# Reviewing a nanobody against an Adineta tetratricopeptide repeat protein

The starting design is a 126-residue nanobody that sits against the helices of a tetratricopeptide repeat protein from Adineta, mainly through its CDR3 loop. The target sequence may be one domain of that protein.

Target: MGNYPKALSSHEKALEIRQQSLPPNHPNLAMSYNNIGLVYENMGNYSKARTFYEYAIQIGEQSLASNHPNLQNYRNNLEDVKNK

Starting design: QVQLVESGGGLVQAGGSLRLSCAVSGRTSSIKNMGWFRQAPGKEREFVAGIISSSGKTYVADSAKGRFTISRDNAKNSVYLQMDSLKPEDTALYYCAASDSIAGIFINRPSAYDYWGQGTQVTVSS

In silico complex, binder last:
């Protein structure tokens, strides 16, 4: 197992910084939420992983083309944990 | 784990004020966000106000802006909701909530919260 609490703390700090300086629909915020989701998935917390992937998708749908590779990646991540 | 106990609800006349308290116990150092939600009979639970533990930044629902203020007292492990200029529409069961994960701009979502209190009733008469 990796150092998931340290990875989580790092991604959370990045999210806080970005939210202070970026508009609420900025694609980098979507990426931050997706990264937090990945850490929760690796920790086996599928409920929180699902929640954070959904946050990434909501932002991505406001700022990215519907077929954008990043948005598709977030959707695939959500699907991978949706029934767990 | 984390336990949340609300208090301070009651009956108040329209235009009056009330202060709700939420006592927090257990692993309080893990908490990233806290919030207040409310639920009137036959309605879905709705966000009222939230506070980010690290920065103290607050968020208030449009229906409560200018009237309600969320605050915290880390020494007492408590979060408060000061409710001024109360209206009959504010009548509801008020819940305190807390989360181990950062919600950011989604602090208004019930899904952002891991722990919930039992609720305290607020009734505003005309």
């Amino acid at each position: 197992m990796g150092n998931y609490p340290k990875a989580l703390s790092s991604h959370e700090k990045a999210l806080e910084i970005r939210q202070q300086s970026l508009p609420p629909n900025h694609p980098n915020l979507a990426m931050s939420y997706n990264n937090i989701g990945l850490v929760y998935e690796n920790m086996g917390n599928y409920s929180k992983a699902r929640t954070f992937y959904e946050y990434a998708i909501q932002i991505g749908e406001q700022s990215l083309a519907s077929n954008h590779p990043n948005l598709q990646n977030y959707r695939n991540n959500l699907e991978d944990v949706k029934n767990k | 784990q984390v336990q949340l106990v609300e208090s301070g609800g009651g009956l108040v006349q329209a235009g009056g004020s009330l202060r709700l308290s939420c006592a927090v116990s257990g692993r309080t150092s893990s908490i990233k966000n806290m919030g207040w939600f409310r639920q009137a009979p036959g309605k879905e639970r709705e966000f009222v106000a939230g506070i980010i533990s690290s920065s103290g930044k607050t968020y208030v629902a449009d229906s409560a802006k200018g009237r309600f203020t969320i605050s915290r007292d880390n020494a007492k492990n408590s979060v408060y909701l000061q409710m001024d200029s109360l209206k009959p529409e504010d009548t509801a069961l008020y819940y305190c909530a807390a989360s181990d994960s950062i919600a950011g701009i989604f602090i208004n979502r019930p899904s952002a919260y891991d722990y919930w209190g039992q609720g305290t009733q607020v009734t505003v008469s005309s």

All structures and binding effects described here are computed, not measured. Numbering runs sequentially along each chain rather than following an antibody scheme.

In CDR3, Ile102 rests on the target's Glu12 and Glu16, Ile105 on its Gln19 and Pro24, and Phe106 on its Tyr33, Tyr55 and Ile59. The binder's Ser101 lies against target Tyr40, Lys48 and Phe52. Salt bridges join binder Lys32 to target Glu12 and binder Asp114 to target Lys48.

Each design changes the binder and is compared with the template, the best design up to that point.

## Ser111 to Gln, Ala112 to Tyr

With glutamine in place of Ser111 and tyrosine in place of Ala112, the nanobody is predicted to bind much more weakly. Both original CDR3 residues only graze the target's Tyr55. The larger pair yields no reliable bound structure, so the cause is unclear.

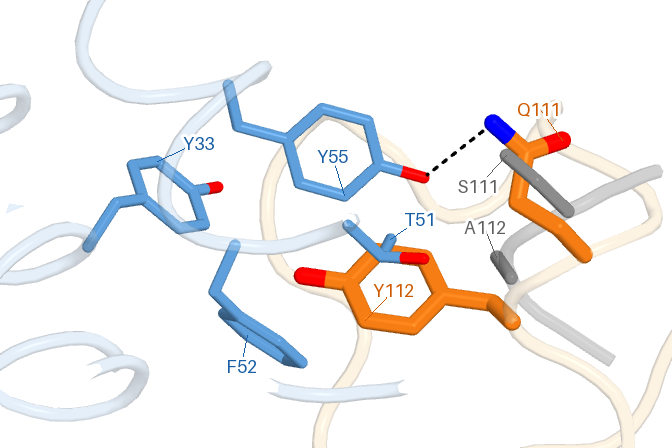
Gln111 and Tyr112 near target Thr51, Phe52 and Tyr55, with old side chains gray, new ones orange and target residues blue. Each close-up shows one of several predicted models, with close polar atoms joined by dashes; the text follows the consensus of the predictions, so the two can differ.

## Ile102 to Phe, Ser111 to Asp

Phenylalanine in place of Ile102, with aspartate in place of Ser111, is expected to enhance affinity greatly. The ring keeps isoleucine's contacts with target Glu12 and Glu16 and also reaches Leu15, plausibly burying more nonpolar surface. Asp111 hydrogen-bonds to target Tyr55, despite the like charge of target Glu54 nearby. The binder's Ser101 also trades packing on Tyr40 for a hydrogen bond. Neither replacement can be credited alone, and both enter the template.

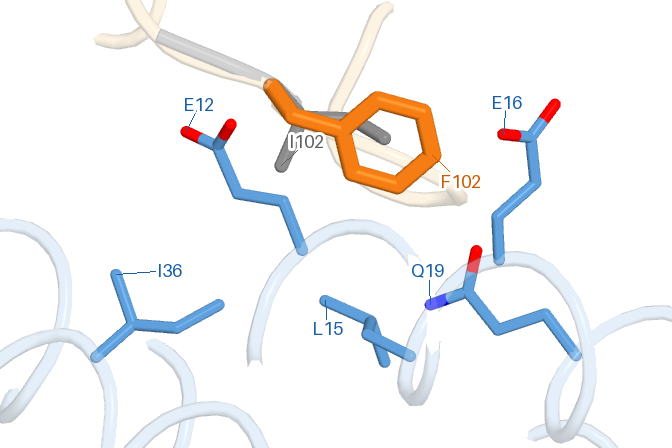
Phenylalanine in place of Ile102, beside target Glu12, Leu15 and Glu16.

## Asn108 to Asp

Aspartate in place of Asn108 leaves predicted binding essentially unchanged. Neither side chain at this CDR3 position makes lasting contact with the target, so the added charge has no obvious partner. The template keeps asparagine.

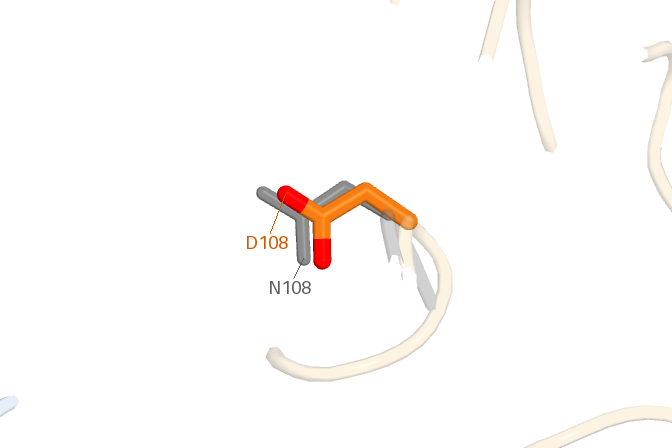
Aspartate in place of Asn108, with no target residue near enough to draw.

## Phe106 to Met

Methionine in place of Phe106 is predicted to weaken binding. It touches the same target residues, Tyr33, Tyr55, Gln58 and Ile59, and the binder's Ala112 even gains a backbone hydrogen bond to Tyr55. A flexible chain probably fits this partly aromatic surface less well than a flat, rigid ring.

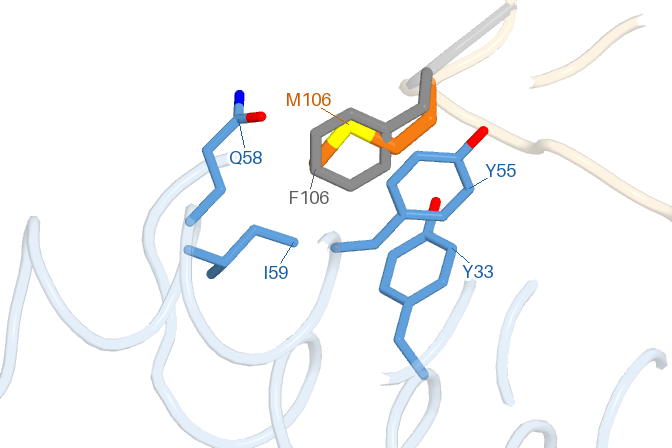
Methionine in place of Phe106, among target Tyr33, Tyr55, Gln58 and Ile59.

## Ser99 to Gln, Gly104 to Asn

Predicted binding is sharply reduced by glutamine in place of Ser99 together with asparagine in place of Gly104. In the template's CDR3, Ser99 just brushes target Lys48, and Gly104 brushes Gln19 and Tyr33. No dependable pose emerges. Either position may lack room for a larger residue.

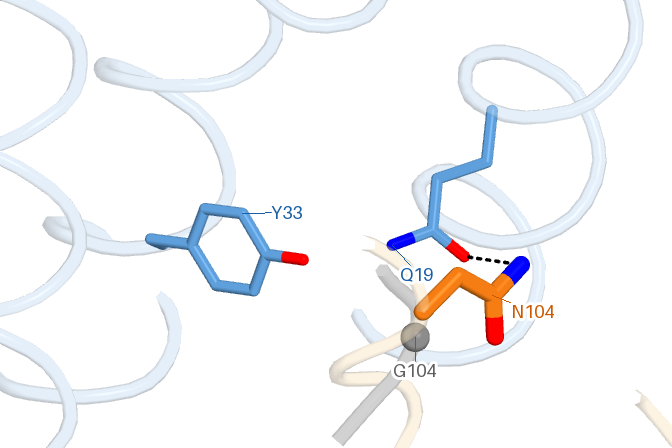
Asparagine in place of Gly104, near target Gln19 and Tyr33.

## Ser101 to Thr, Phe106 to Lys

A design with threonine in place of Ser101 and lysine in place of Phe106 is predicted to bind far more weakly. Thr101 keeps the hydrogen bond to target Lys48 but loses the one to Tyr40. Lys106 hydrogen-bonds to Gln58 but brings a charge to the largely nonpolar patch the ring covered. Elsewhere, the binder's Ser54 and Arg109 lose hydrogen bonds, and new contacts such as binder Tyr59 to target Gln19 apparently cannot compensate.

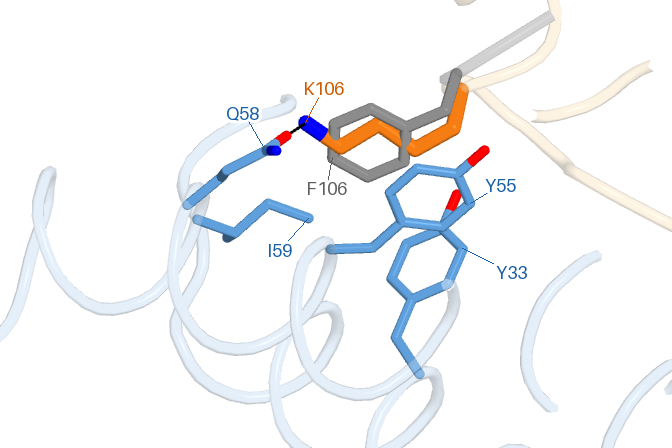
Lysine in place of Phe106, among target Tyr33, Tyr55, Gln58 and Ile59.

## Ser99 to Phe, Ser101 to Asn

Phenylalanine in place of Ser99 and asparagine in place of Ser101 are together expected to reduce affinity severely. Both serines lie near target Lys48, with Ser101 hydrogen-bonding to it and to Tyr40. Crowding is a possible cause, but the design has no trustworthy pose to confirm it.

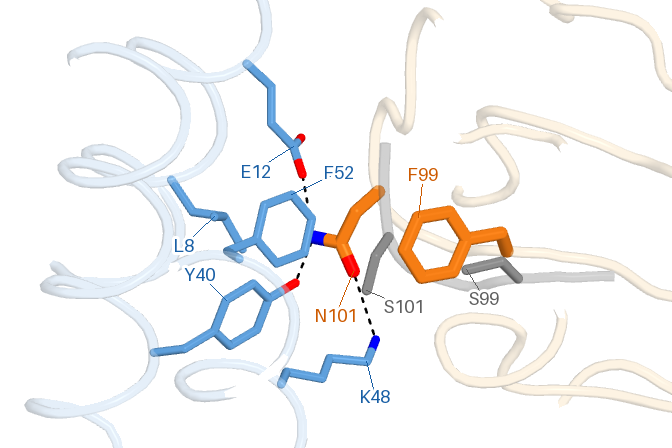
Phe99 and Asn101, shown with target Tyr40, Lys48 and Phe52.

## Ser54 to His, Phe102 to Tyr

With histidine in place of Ser54 and tyrosine in place of Phe102, predicted binding is about the same. His54, in CDR2, keeps the hydrogen bond to target Glu16 and adds packing. Tyr102 preserves the ring's contacts and hydrogen-bonds to target Gln19. The binder's Ser101 and Ile105 lose bonds to Tyr40 and Gln19 respectively, so gains and losses may cancel. The template stands.

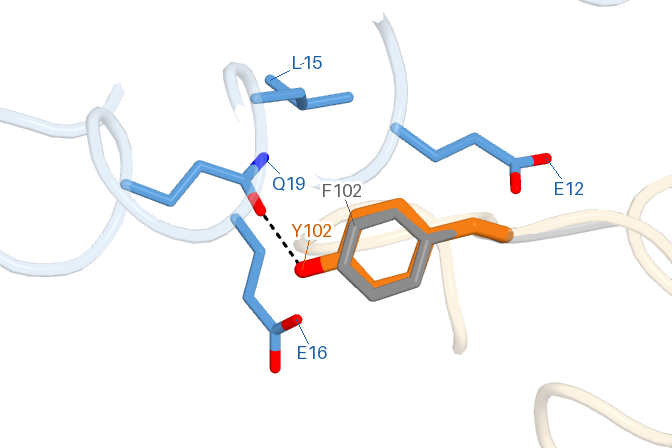
Tyrosine in place of Phe102, beside target Glu12, Leu15, Glu16 and Gln19.

## Ser101 to Thr

Threonine in place of Ser101, now alone, is predicted to weaken binding. It rests on target Tyr40, Lys48 and Phe52 but makes neither of serine's hydrogen bonds. The extra methyl group may keep the hydroxyl from pointing toward its partners.

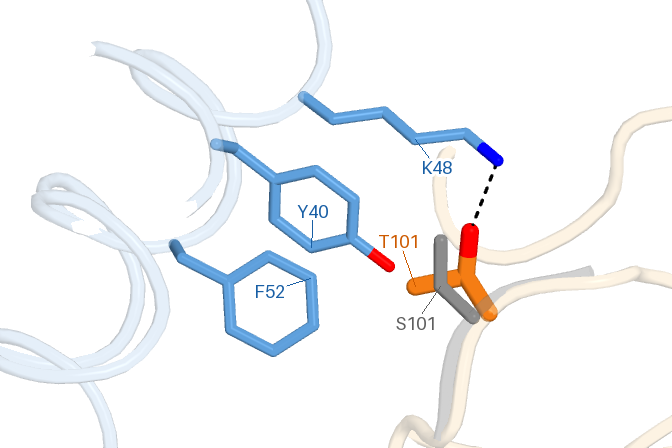
Threonine in place of Ser101, beside target Tyr40, Lys48 and Phe52.

## Ser55 to Arg

Arginine in place of Ser55 is expected to reduce affinity. This CDR2 serine hydrogen-bonds to target Glu16, whereas arginine packs against it and forms a salt bridge. The contacts do not explain the loss, though an exposed salt bridge often gains little over solvation by water.

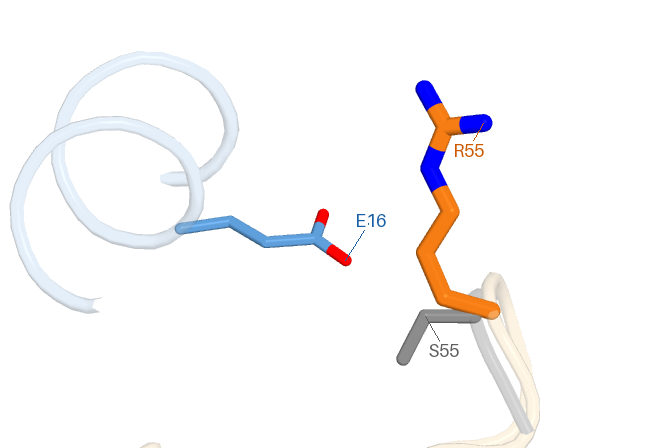
Arginine in place of Ser55, next to target Glu16.

## Arg109 to Trp, Asp111 to Tyr

Tryptophan in place of Arg109, paired with tyrosine in place of Asp111, reduces predicted binding. Trp109 lies on target Tyr55 and Gln58 without arginine's hydrogen bond to Gln58. Tyr111 removes the like-charge pairing with Glu54 but gives up the bond to Tyr55 and hardly touches the target. The binder's Ser101 also loses its bond to Tyr40. Aromatic bulk seems a poor exchange for these polar contacts.

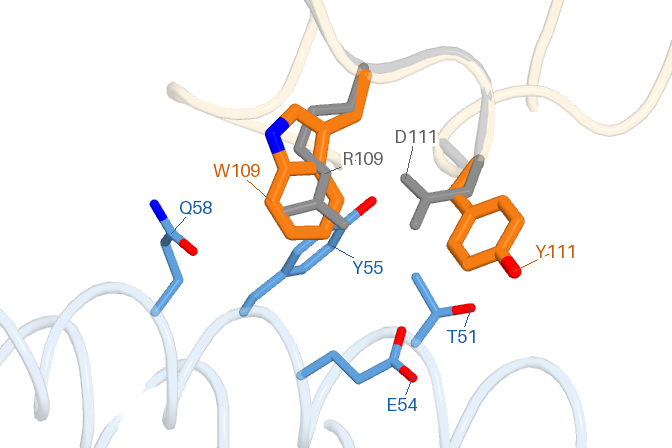
Trp109 and Tyr111, near target Thr51, Glu54, Tyr55 and Gln58.

## Ser55 to Asn

Asparagine in place of Ser55 makes no appreciable difference to predicted binding. It keeps the hydrogen bond to target Glu16 and adds some packing, suggesting that a modest neutral donor is enough here. Serine stays.

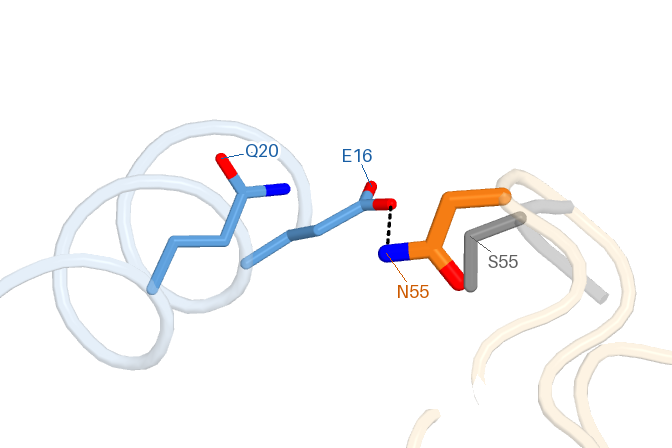
Asparagine in place of Ser55, near target Glu16 and Gln20.

## Ile105 to His

With histidine in place of Ile105, the nanobody is predicted to bind more weakly. Packing on target Gln19 and Pro24 persists, as does the backbone hydrogen bond to Tyr33, but the backbone bond to Gln19 disappears. A branched aliphatic side chain probably seats the loop better than a polar ring.

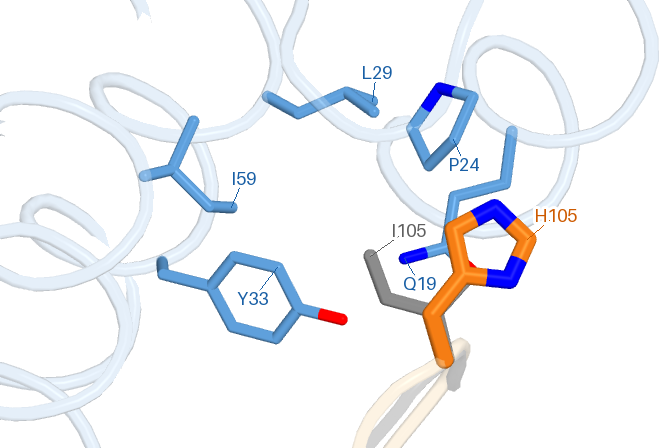
Histidine in place of Ile105, near target Gln19, Pro24 and Tyr33.

## Ser99 to Gly

Glycine in place of Ser99 is predicted to strengthen binding. Serine's faint contact with target Lys48 goes, while the binder's Asp111 gains packing on target Thr51 and Tyr55. The benefit appears indirect: losing the side chain may let CDR3 settle more closely. This fits the poor predictions for both pairs that enlarged position 99. Gly99 joins the template.

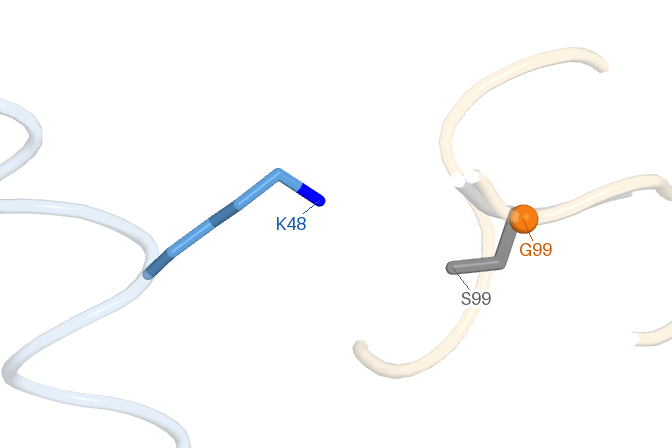
Glycine in place of Ser99, near target Lys48.

## Gly104 to Tyr, Phe106 to Val

Tyrosine in place of Gly104, with valine in place of Phe106, is expected to reduce affinity drastically. No credible bound arrangement is found. The pair adds bulk beside target Gln19 and Tyr33 while removing the ring that covers Tyr55 and Ile59, and either change could be responsible.

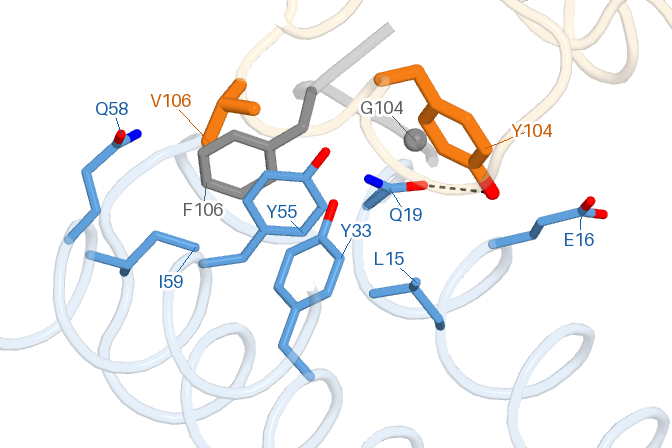
Tyr104 and Val106, shown with target Gln19, Tyr33, Tyr55 and Ile59.

## Gly104 to Ser

Serine in place of Gly104 is predicted to weaken binding greatly. It adds hydrogen bonds to target Gln19 and Tyr33, but the binder's Ile105 loses both its packing and its backbone bond with Gln19, and Lys32 loses its salt bridge to target Glu12. The loop likely needs glycine's small size or backbone freedom, consistent with the designs carrying asparagine or tyrosine here.

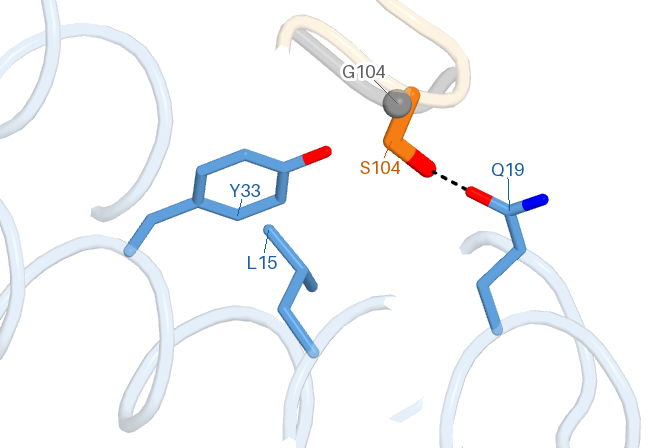
Serine in place of Gly104, beside target Leu15, Gln19 and Tyr33.

## Ser54 to Gly, Asp114 to Thr

Predicted binding is reduced with glycine in place of Ser54 and threonine in place of Asp114. The first removes a hydrogen bond to target Glu16, and the second a salt bridge to target Lys48. The binder's Asp100 takes over the pairing with Lys48, apparently without making up for the combined loss.

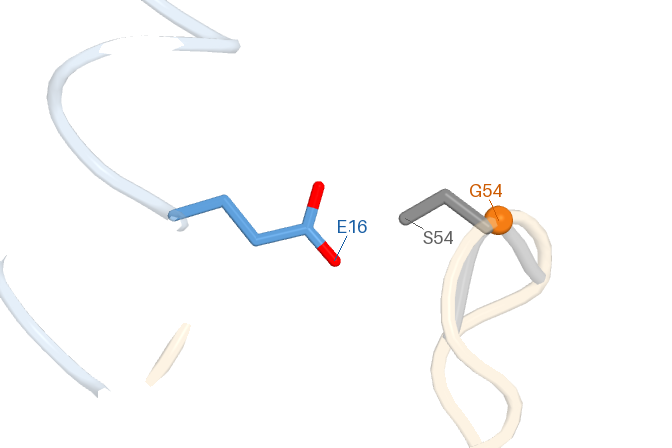
Glycine in place of Ser54, near target Glu16.

## Ser101 to Thr alongside Gly99

Threonine in place of Ser101, on the template containing Gly99, is expected to reduce affinity. As before, packing remains while the hydrogen bonds to target Tyr40 and Lys48 vanish. The nearby glycine does not seem to make room for the branch.

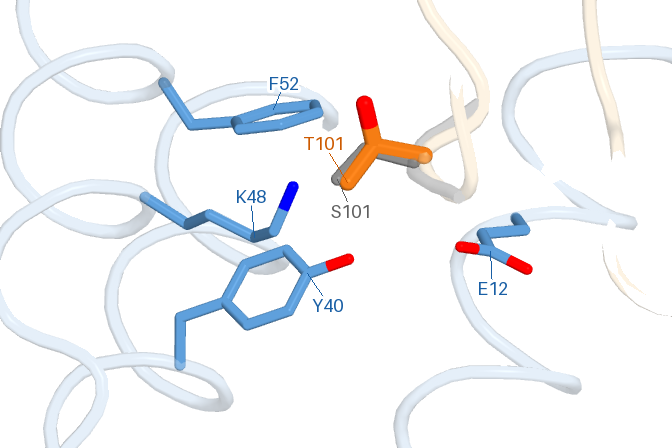
Threonine in place of Ser101, with target Glu12, Tyr40, Lys48 and Phe52.

## Phe106 to Arg

With arginine in place of Phe106, the design is predicted to bind much more weakly. No convincing pose remains to inspect. As with lysine, a flexible charged chain is probably ill suited to the surface formed by target Tyr33, Tyr55 and Ile59.

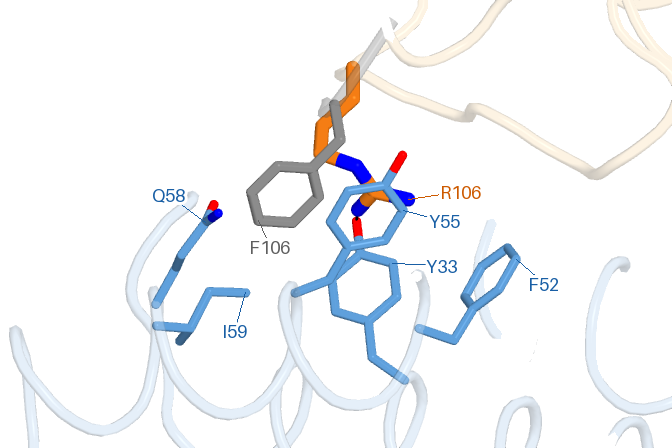
Arginine in place of Phe106, shown with target Tyr33, Tyr55, Gln58 and Ile59.

## The resulting design and the target's preferences

The best design carries glycine in place of Ser99, phenylalanine in place of Ile102 and aspartate in place of Ser111. It is predicted to bind far more tightly than the starting design, and its interface is modelled with confidence.

Final design: QVQLVESGGGLVQAGGSLRLSCAVSGRTSSIKNMGWFRQAPGKEREFVAGIISSSGKTYVADSAKGRFTISRDNAKNSVYLQMDSLKPEDTALYYCAAGDSFAGIFINRPDAYDYWGQGTQVTVSS

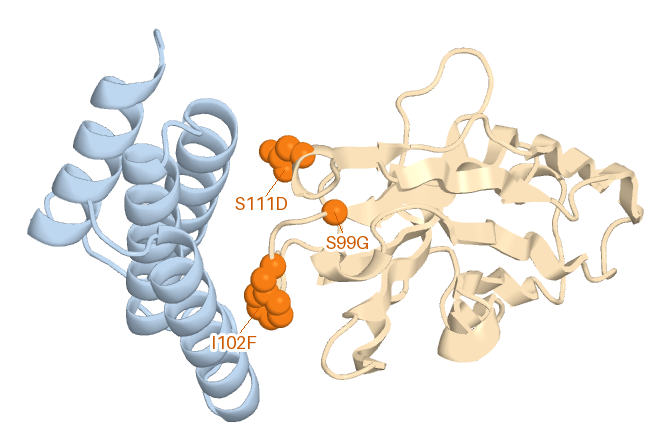
The final complex, with the target pale blue, the binder pale orange and side chains that differ from the start as orange spheres.

The predictions favor two aromatic anchors in CDR3: Phe102 over the target's Glu12, Leu15 and Glu16, where tyrosine also appears tolerated, and Phe106 over its Tyr33, Tyr55, Gln58 and Ile59. Between them, aliphatic Ile105 covers target Pro24, while the loop's backbone hydrogen-bonds to Gln19 and Tyr33. Glycine is favored at binder positions 99 and 104, and unbranched serine at 101 for bonding to target Tyr40 and Lys48.

Around this core, the favored designs keep neutral hydrogen-bond donors at binder positions 54 and 55 near target Glu16. They also pair binder Lys32 with target Glu12, Arg109 with Gln58, Asp111 with Tyr55 and Asp114 with Lys48, although none of these pairings is tested alone.

The predictions argue against a side chain at binder position 104, bulk at 99, branching at 101, a polar ring at 105, flexible or charged chains at 106 and arginine at 55. They favor preserving the fit of CDR3 over adding a hydrogen bond that disturbs its neighbors.